The starting design was a nanobody modelled against the Activator of Hsp90 ATPase homologue 1/2-like C-terminal domain-containing protein from Chloroflexota. Every binding effect described here is a prediction from computed structures, not a measurement.

Target: MSSVAVERSIWIAAPRERVWRAITEADQIMRWWGGDHWEISALEVGGQIKFGDPNDLMIARIAALEPPRRFVIEWPPQEQYHSIAMFTSYVLEEENGGTRLTVTETGFESLPDDIRQQRVEQTARGYAQVLESLKAYLERA

Starting nanobody: QVQLQESGGGLVQAGGSLRLSCAVSGIIVSLEDMYWYRQAPGKQRELVAIILSDGSTIYADSAKGRFTISRDNTKNTVYLQMDNLKPEDTAVYYCNAYWLHLHYWGQGTQVTVSS

Predicted structure:
């Protein structure tokens, strides 16, 4: 099985810099993604993103950062992904007076064959839904 | 936004039964893995049961043979049927979904089993 990725894109009627802040500032992430806690103490490559249960935070890492265009997260190994690190890439492009945001998640090729398609489909539906939430958050003011 | 709301807890005598419900919005329960956990006072939260998207189920040893996890896809609801309850089952019971790298929890429902 070759490399497998989930890719979703959405157009948002907001300046790229405003979309950038929404995906990189912890207080904003909570508004559109949800969850009980997000914390980003240093927005830099290798920086930690702490999230989840305030009493047992998980830690993702910033794998790449090219403001205001590209942001990549390395998620911590999790049982649901057989402890394989997954990566999510956000790419922002100016388009038609707004922003085209493309999200890509990778890492699925190392999953067992019988669950890979299920995880891909679940993730694709998840990002489609979360991107609509982000669009609504940013366009509602 | 994913939201989970448990109900059906209460006080029951040992040997009795309860059925817990978890109403879910923001995700489709038949397409995701759904969980029940419980937490007794002073103890760590522990897994009770899992229903996988393909319908298969997994139980903790303490629940096997007594508890049944199920779902109703038309109501987007997950259930935990608890039979032959024991005082050791006294805990707050939580519904949980793992979706897009986060665990989502309900507020919990108290189950108290008197001897």
């Amino acid at each position: 099985m070759s490399s497998v990725a989930v890719e979703r894109s959405i157009w948002i009627a907001a300046p790229r810099e405003r979309v950038w802040r929404a995906i990189t500032e912890a207080d904003q992430i909570m508004r559109w993604w949800g969850g009980d806690h997000w914390e980003i103490s240093a927005l830099e490559v290798g920086g930690q993103i702490k999230f989840g249960d305030p009493n047992d935070l998980m830690i993702a890492r910033i794998a790449a950062l090219e403001p205001p265009r590209r942001f990549v997260i390395e998620w911590p190994p999790q049982e649901q992904y057989h402890s394989i690190a997954m990566f999510t890439s956000y790419v922002l492009e100016e388009e038609n007076g707004g922003t085209r945001l493309t999200v890509t998640e990778t890492g699925f090729e190392s999953l067992p064959d019988d669950i890979r398609q299920q995880r891909v489909e679940q993730t694709a539906r998840g990002y489609a839904q979360v991107l609509e939430s982000l669009k609504a958050y940013l366009e509602r003011a | 936004q994913v939201q989970l709301q448990e109900s059906g807890g209460g006080l029951v005598q040992a040997g009795g039964s309860l059925r817990l419900s978890c109403a879910v919005s923001g995700i489709i329960v038949s397409l995701e893995d759904m969980y029940w956990y419980r937490q007794a006072p002073g103890k760590q939260r522990e897994l009770v049961a899992i229903i996988l998207s393909d319908g298969s189920t997994i139980y903790a040893d303490s629940a096997k043979g007594r508890f049944t996890i199920s779902r109703d896809n038309t109501k987007n609801t997950v259930y935990l049927q608890m039979d032959n309850l024991k005082p050791e089952d006294t805990a707050v019971y939580y519904c949980n979904a793992y979706w897009l790298h986060l665990h989502y929890w309900g507020q919990g429902t108290q189950v108290t089993v008197s001897s």

Numbering runs sequentially along each chain, not by an antibody scheme. In CDR3, Leu100 lay against target Trp33 and the helix bearing Tyr127, Leu102 met target Trp33, Trp38 and Phe51, and His101 hydrogen-bonded to target Trp75, Gln78 and Glu105. In CDR1, Glu32 and Asp33 paired with target Arg125 and Arg119. Each step altered the nanobody and was compared with the reference, the best design so far.

The first step put valine in place of Leu31, lysine in place of Tyr35, tryptophan in place of Leu100 and asparagine in place of Leu102, and was predicted to be severely damaging. No reliable binding arrangement emerged. Tryptophan may have crowded the site around target Trp33, while polar asparagine seemed ill suited to the neighbouring rings.

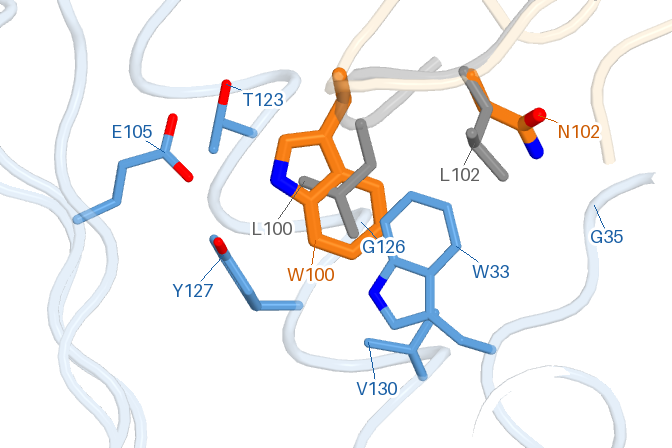
Tryptophan in place of Leu100 and asparagine in place of Leu102 near target Trp33 and Tyr127, with old side chains gray, new ones orange and target residues blue. Each close-up shows one of several predicted models, with close polar atoms joined by dashes; the text follows the consensus of the predictions, so the two can differ.

Serine in place of Tyr35 with arginine in place of Ser56 was predicted to be advantageous, and became the reference. In CDR2, where Ser56 had lacked a lasting partner, arginine's long, positive side chain formed a salt bridge with target Asp114. This seemed the likelier benefit, since Ser35 merely gave up a faint contact with target Gln80.

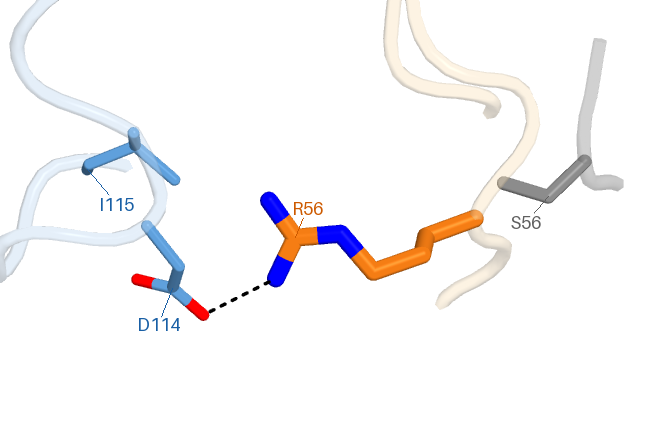
Arginine in place of Ser56, beside target Asp114 and Ile115.

Severe damage was predicted for asparagine in place of Leu31, serine in place of Asp33, arginine in place of Tyr98 and methionine in place of Leu102. The nanobody shifted, and position 33 lost its hydrogen bonds to target Tyr81, Gln118 and Gln122. Methionine still reached the aromatic patch, so the trouble may have lain elsewhere.

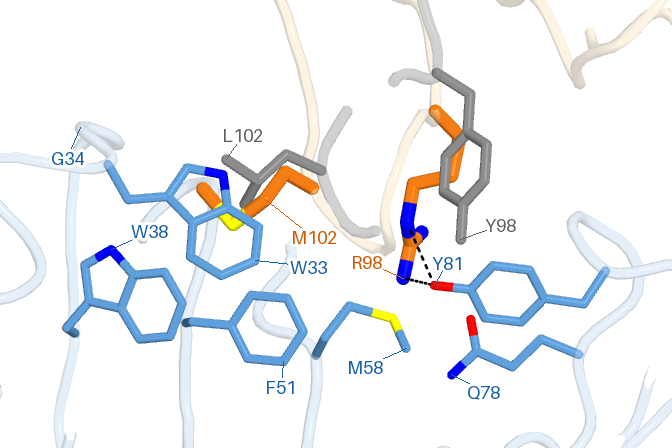
Methionine in place of Leu102 and arginine in place of Tyr98, with target Trp33, Phe51 and Tyr81.

Proline in place of Leu31, serine in place of Glu32, arginine in place of Leu100 and valine in place of Leu102 were together predicted to be highly damaging. The CDR1 contacts with target Arg125 vanished. Arg100 brought charge into a largely nonpolar site and lost target Thr123 and Tyr127, while the shorter Val102 no longer reached target Trp33.

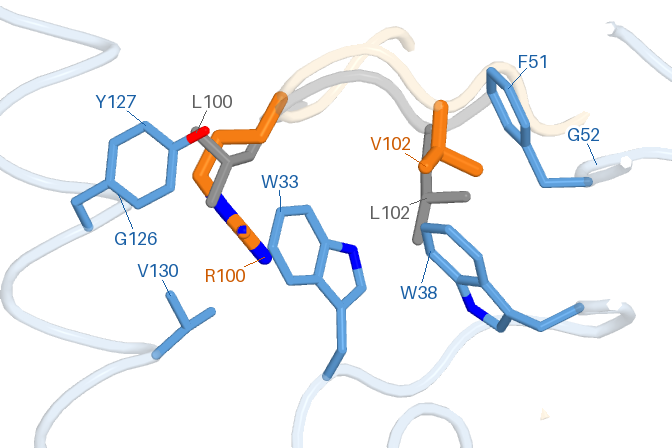
Arginine in place of Leu100 and valine in place of Leu102, near target Trp33, Phe51 and Tyr127.

The next step, with tyrosine in place of Leu31, alanine in place of Ser53, isoleucine in place of Tyr98 and alanine in place of Trp99, was predicted to be damaging. Lacking a hydroxyl, Ala53 could not keep the hydrogen bonds to target Gln118 and Gln122. Ala99 left the target helix, and Ile98 traded target Gln78 and Tyr81 for Gln80.

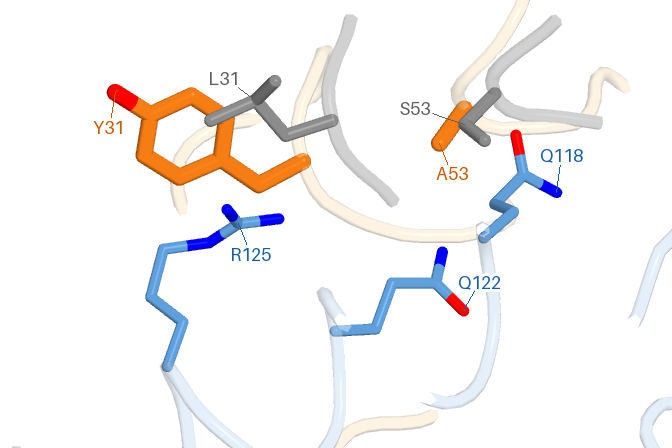
Tyrosine in place of Leu31 and alanine in place of Ser53, by target Gln118, Gln122 and Arg125.

Glutamine in place of both Glu32 and Asp33, with phenylalanine in place of both Arg56 and His101, was predicted to be severely damaging. The complex could not be modelled with confidence. These changes removed the charges that had paired with target Arg125 and Asp114, and the ring nitrogens that had bonded to target Trp75 and Glu105.

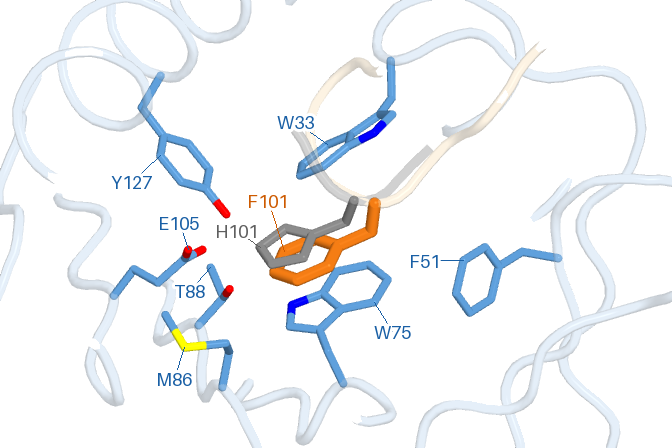
Phenylalanine in place of His101, near target Trp75 and Glu105.

For tyrosine in place of Ser35 and leucine in place of Tyr98, the predicted effect was damaging. Tyr35 found no stable partner, and Leu98 rested on target Gln80 instead of Gln78 and Tyr81. CDR1 also lost bonds to target Tyr81, Gln122 and Arg125.

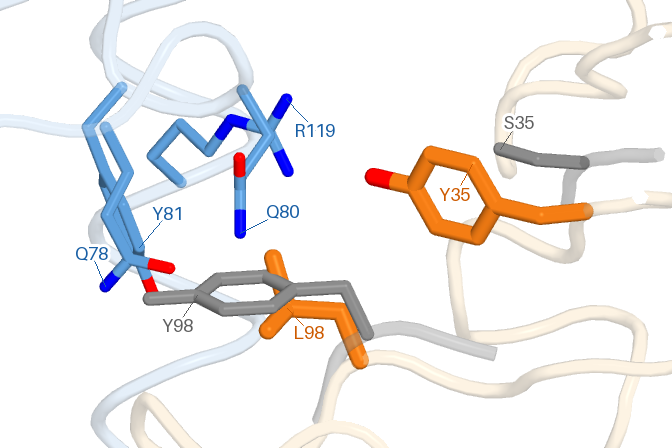
Leucine in place of Tyr98 and tyrosine in place of Ser35, with target Gln78, Gln80 and Tyr81.

Glutamine in place of Leu31, asparagine in place of Ser53, phenylalanine in place of Arg56 and tryptophan in place of Tyr98 were predicted to be damaging as a set. Trp98 gained a hydrogen bond to target Gln78, but uncharged Phe56 lost target Asp114, and Asn53 only grazed the glutamines that serine had bonded.

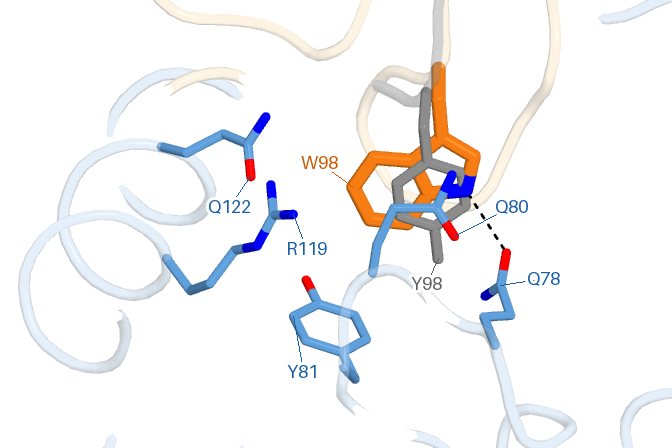
Tryptophan in place of Tyr98, against target Gln78, Gln80 and Tyr81.

Tyrosine in place of Ser35 and leucine in place of Tyr98, now with valine in place of Trp99 and asparagine in place of His103, were predicted to be advantageous. This became the reference. Tyr35 bonded to the backbone of target Gln80, Leu98 lay along target Gln78, Gln80 and Tyr81, and the Asn103 amide added a bond to target Gln80, as did the unchanged Asn96. Since the first two changes had fared badly as a pair, Val99, Asn103 or both made the difference, perhaps by letting the nanobody settle against this loop. Trp99's helix contacts proved dispensable here.

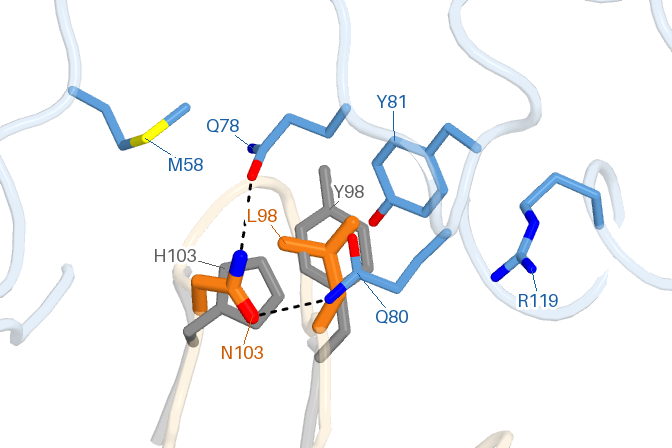
Leucine in place of Tyr98 and asparagine in place of His103, by target Gln78, Gln80 and Tyr81.

Threonine in place of Leu52 with serine in place of Leu102 was predicted to be very damaging. Position 52 had been only marginally in contact, whereas Leu102 had nestled against target Trp33, Trp38 and Phe51. Small, polar serine scarcely reached these rings, making lost hydrophobic packing the probable cause.

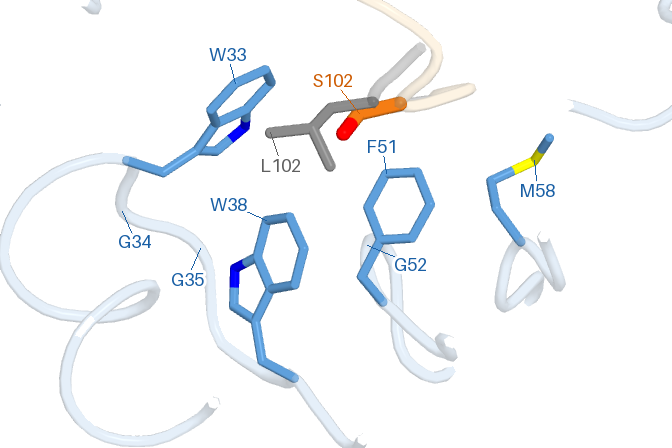
Serine in place of Leu102, facing target Trp33, Trp38 and Phe51.

Tyrosine in place of Leu31, serine in place of Asn96, leucine in place of His101 and aspartate in place of Asn103 were predicted to be strongly damaging. The nanobody moved, and Leu101, whose side chain cannot hydrogen-bond, left target Trp75 and Glu105 for Gly126 and Tyr127. Neither Ser96 nor Asp103 kept the bond to target Gln80.

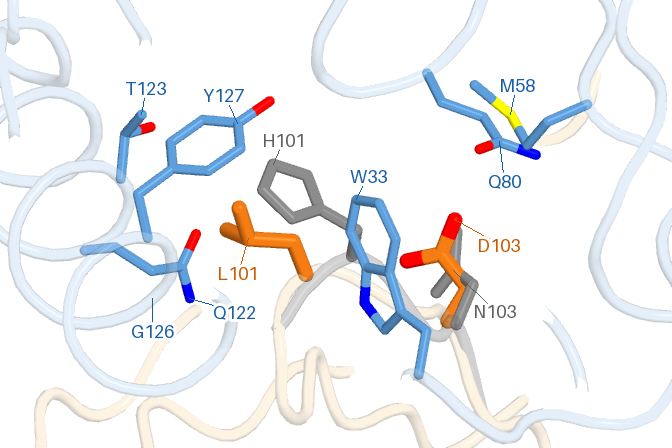
Leucine in place of His101 and aspartate in place of Asn103 near target Tyr127 and Gln80, with the old nanobody laid onto the new pose.

Heavy damage was predicted with lysine in place of Leu52, asparagine in place of Arg56, leucine in place of Asn96 and isoleucine in place of Leu100. Asn56 lost target Asp114 and nonpolar Leu96 lost target Gln80. Ile100 kept most of leucine's packing, but not its contact with target Thr123 or its backbone bond to target Tyr81.

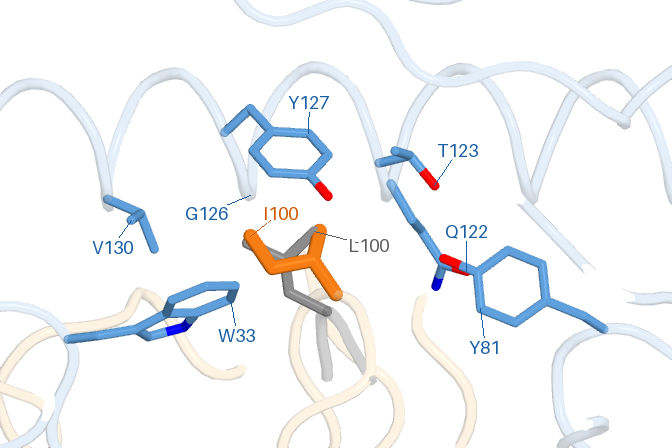
Isoleucine in place of Leu100, among target Trp33, Thr123 and Tyr127.

Isoleucine in place of both Val29 and Leu98, tyrosine in place of Leu52 and lysine in place of Ile58 were predicted to be advantageous, and were carried forward. Lys58, at a previously unengaged position, joined Arg56 in pairing with target Asp114, and the Tyr52 ring rested on target Ile115, which leucine had only brushed. These CDR2 gains plausibly explained the result, as Ile98 kept the same partners and Ile29 had none.

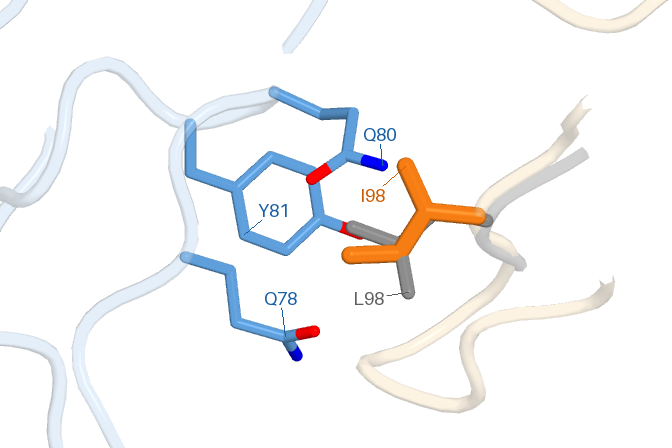
Isoleucine in place of Leu98, alongside target Gln78, Gln80 and Tyr81.

Leucine in place of Tyr52, phenylalanine in place of Ile98, proline in place of Val99 and histidine in place of Asn103 were predicted to be severely damaging. Phe98 and His103 reached target Met58, but the packing on target Ile115 was lost. So were the bonds from positions 35 and 103 to target Gln80, and from framework Tyr37 to target Glu79.

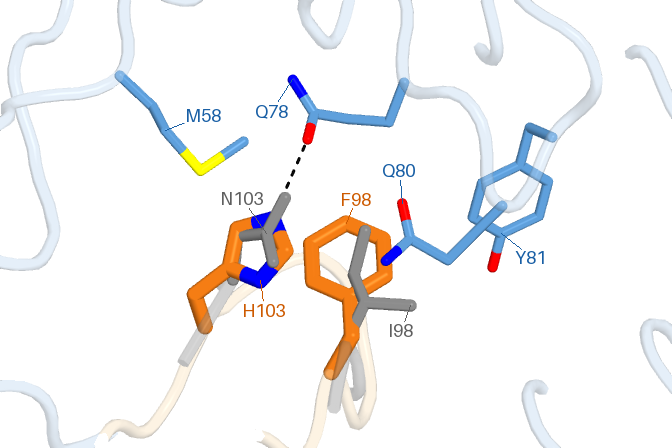
Phenylalanine in place of Ile98 and histidine in place of Asn103, near target Met58, Gln78 and Gln80.

With arginine in place of Leu31, leucine in place of Val99 and tryptophan in place of both Tyr52 and His101, the step was predicted to be highly damaging. Arg31 sat close to target Arg125, a likely repulsion, and Trp52 only skimmed target Ile115. Trp101 kept histidine's packing and its bond to target Glu105, but lost those to target Trp75 and Tyr81.

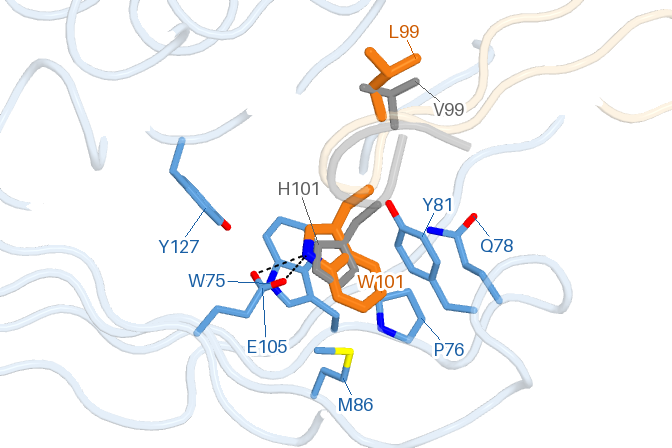
Tryptophan in place of His101 and leucine in place of Val99, with target Trp75, Tyr81 and Glu105.

The best design overall was the reference that introduced Lys58. It had a confidently modelled interface and was predicted to be far better than the start, from which it differed by Ile29, Tyr52, Arg56, Lys58, Ile98, Val99 and Asn103.

Final nanobody: QVQLQESGGGLVQAGGSLRLSCAVSGIIISLEDMYWYRQAPGKQRELVAIIYSDGRTKYADSAKGRFTISRDNTKNTVYLQMDNLKPEDTAVYYCNAIVLHLNYWGQGTQVTVSS

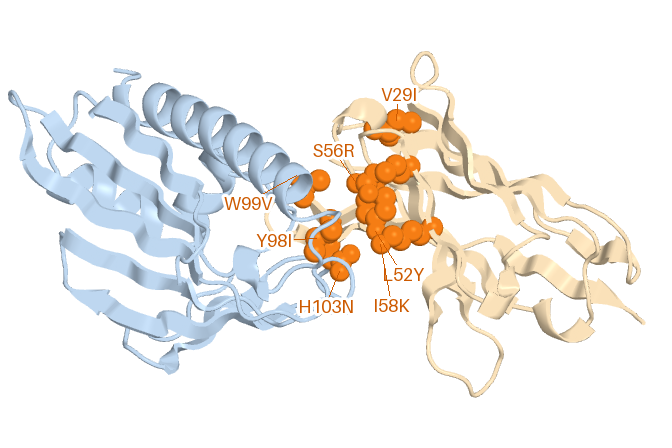
The final complex, with the target pale blue, the nanobody pale orange and side chains that differ from the start as orange spheres.

The predictions favored a CDR3 with leucines at 100 and 102 against the target's aromatic patch, and histidine at 101 bonding to target Trp75 and Glu105. Around that core, they favored positive side chains at 56 and 58 for target Asp114, tyrosine at 52 for target Ile115, and Asp33 and Ser53 for target Gln118 and Gln122. The target loop from Gln78 to Tyr81 suited Tyr35, Tyr37, Asn96 and Asn103 as hydrogen-bonding partners, with an aliphatic residue at 98 when Val99 and Asn103 accompanied it. They disfavored polar, charged or resized replacements for the core leucines, replacing His101, removing the charge at 56, and putting a positive charge at 31 beside target Arg125. Because changes always came in groups, each single-position preference remained an inference.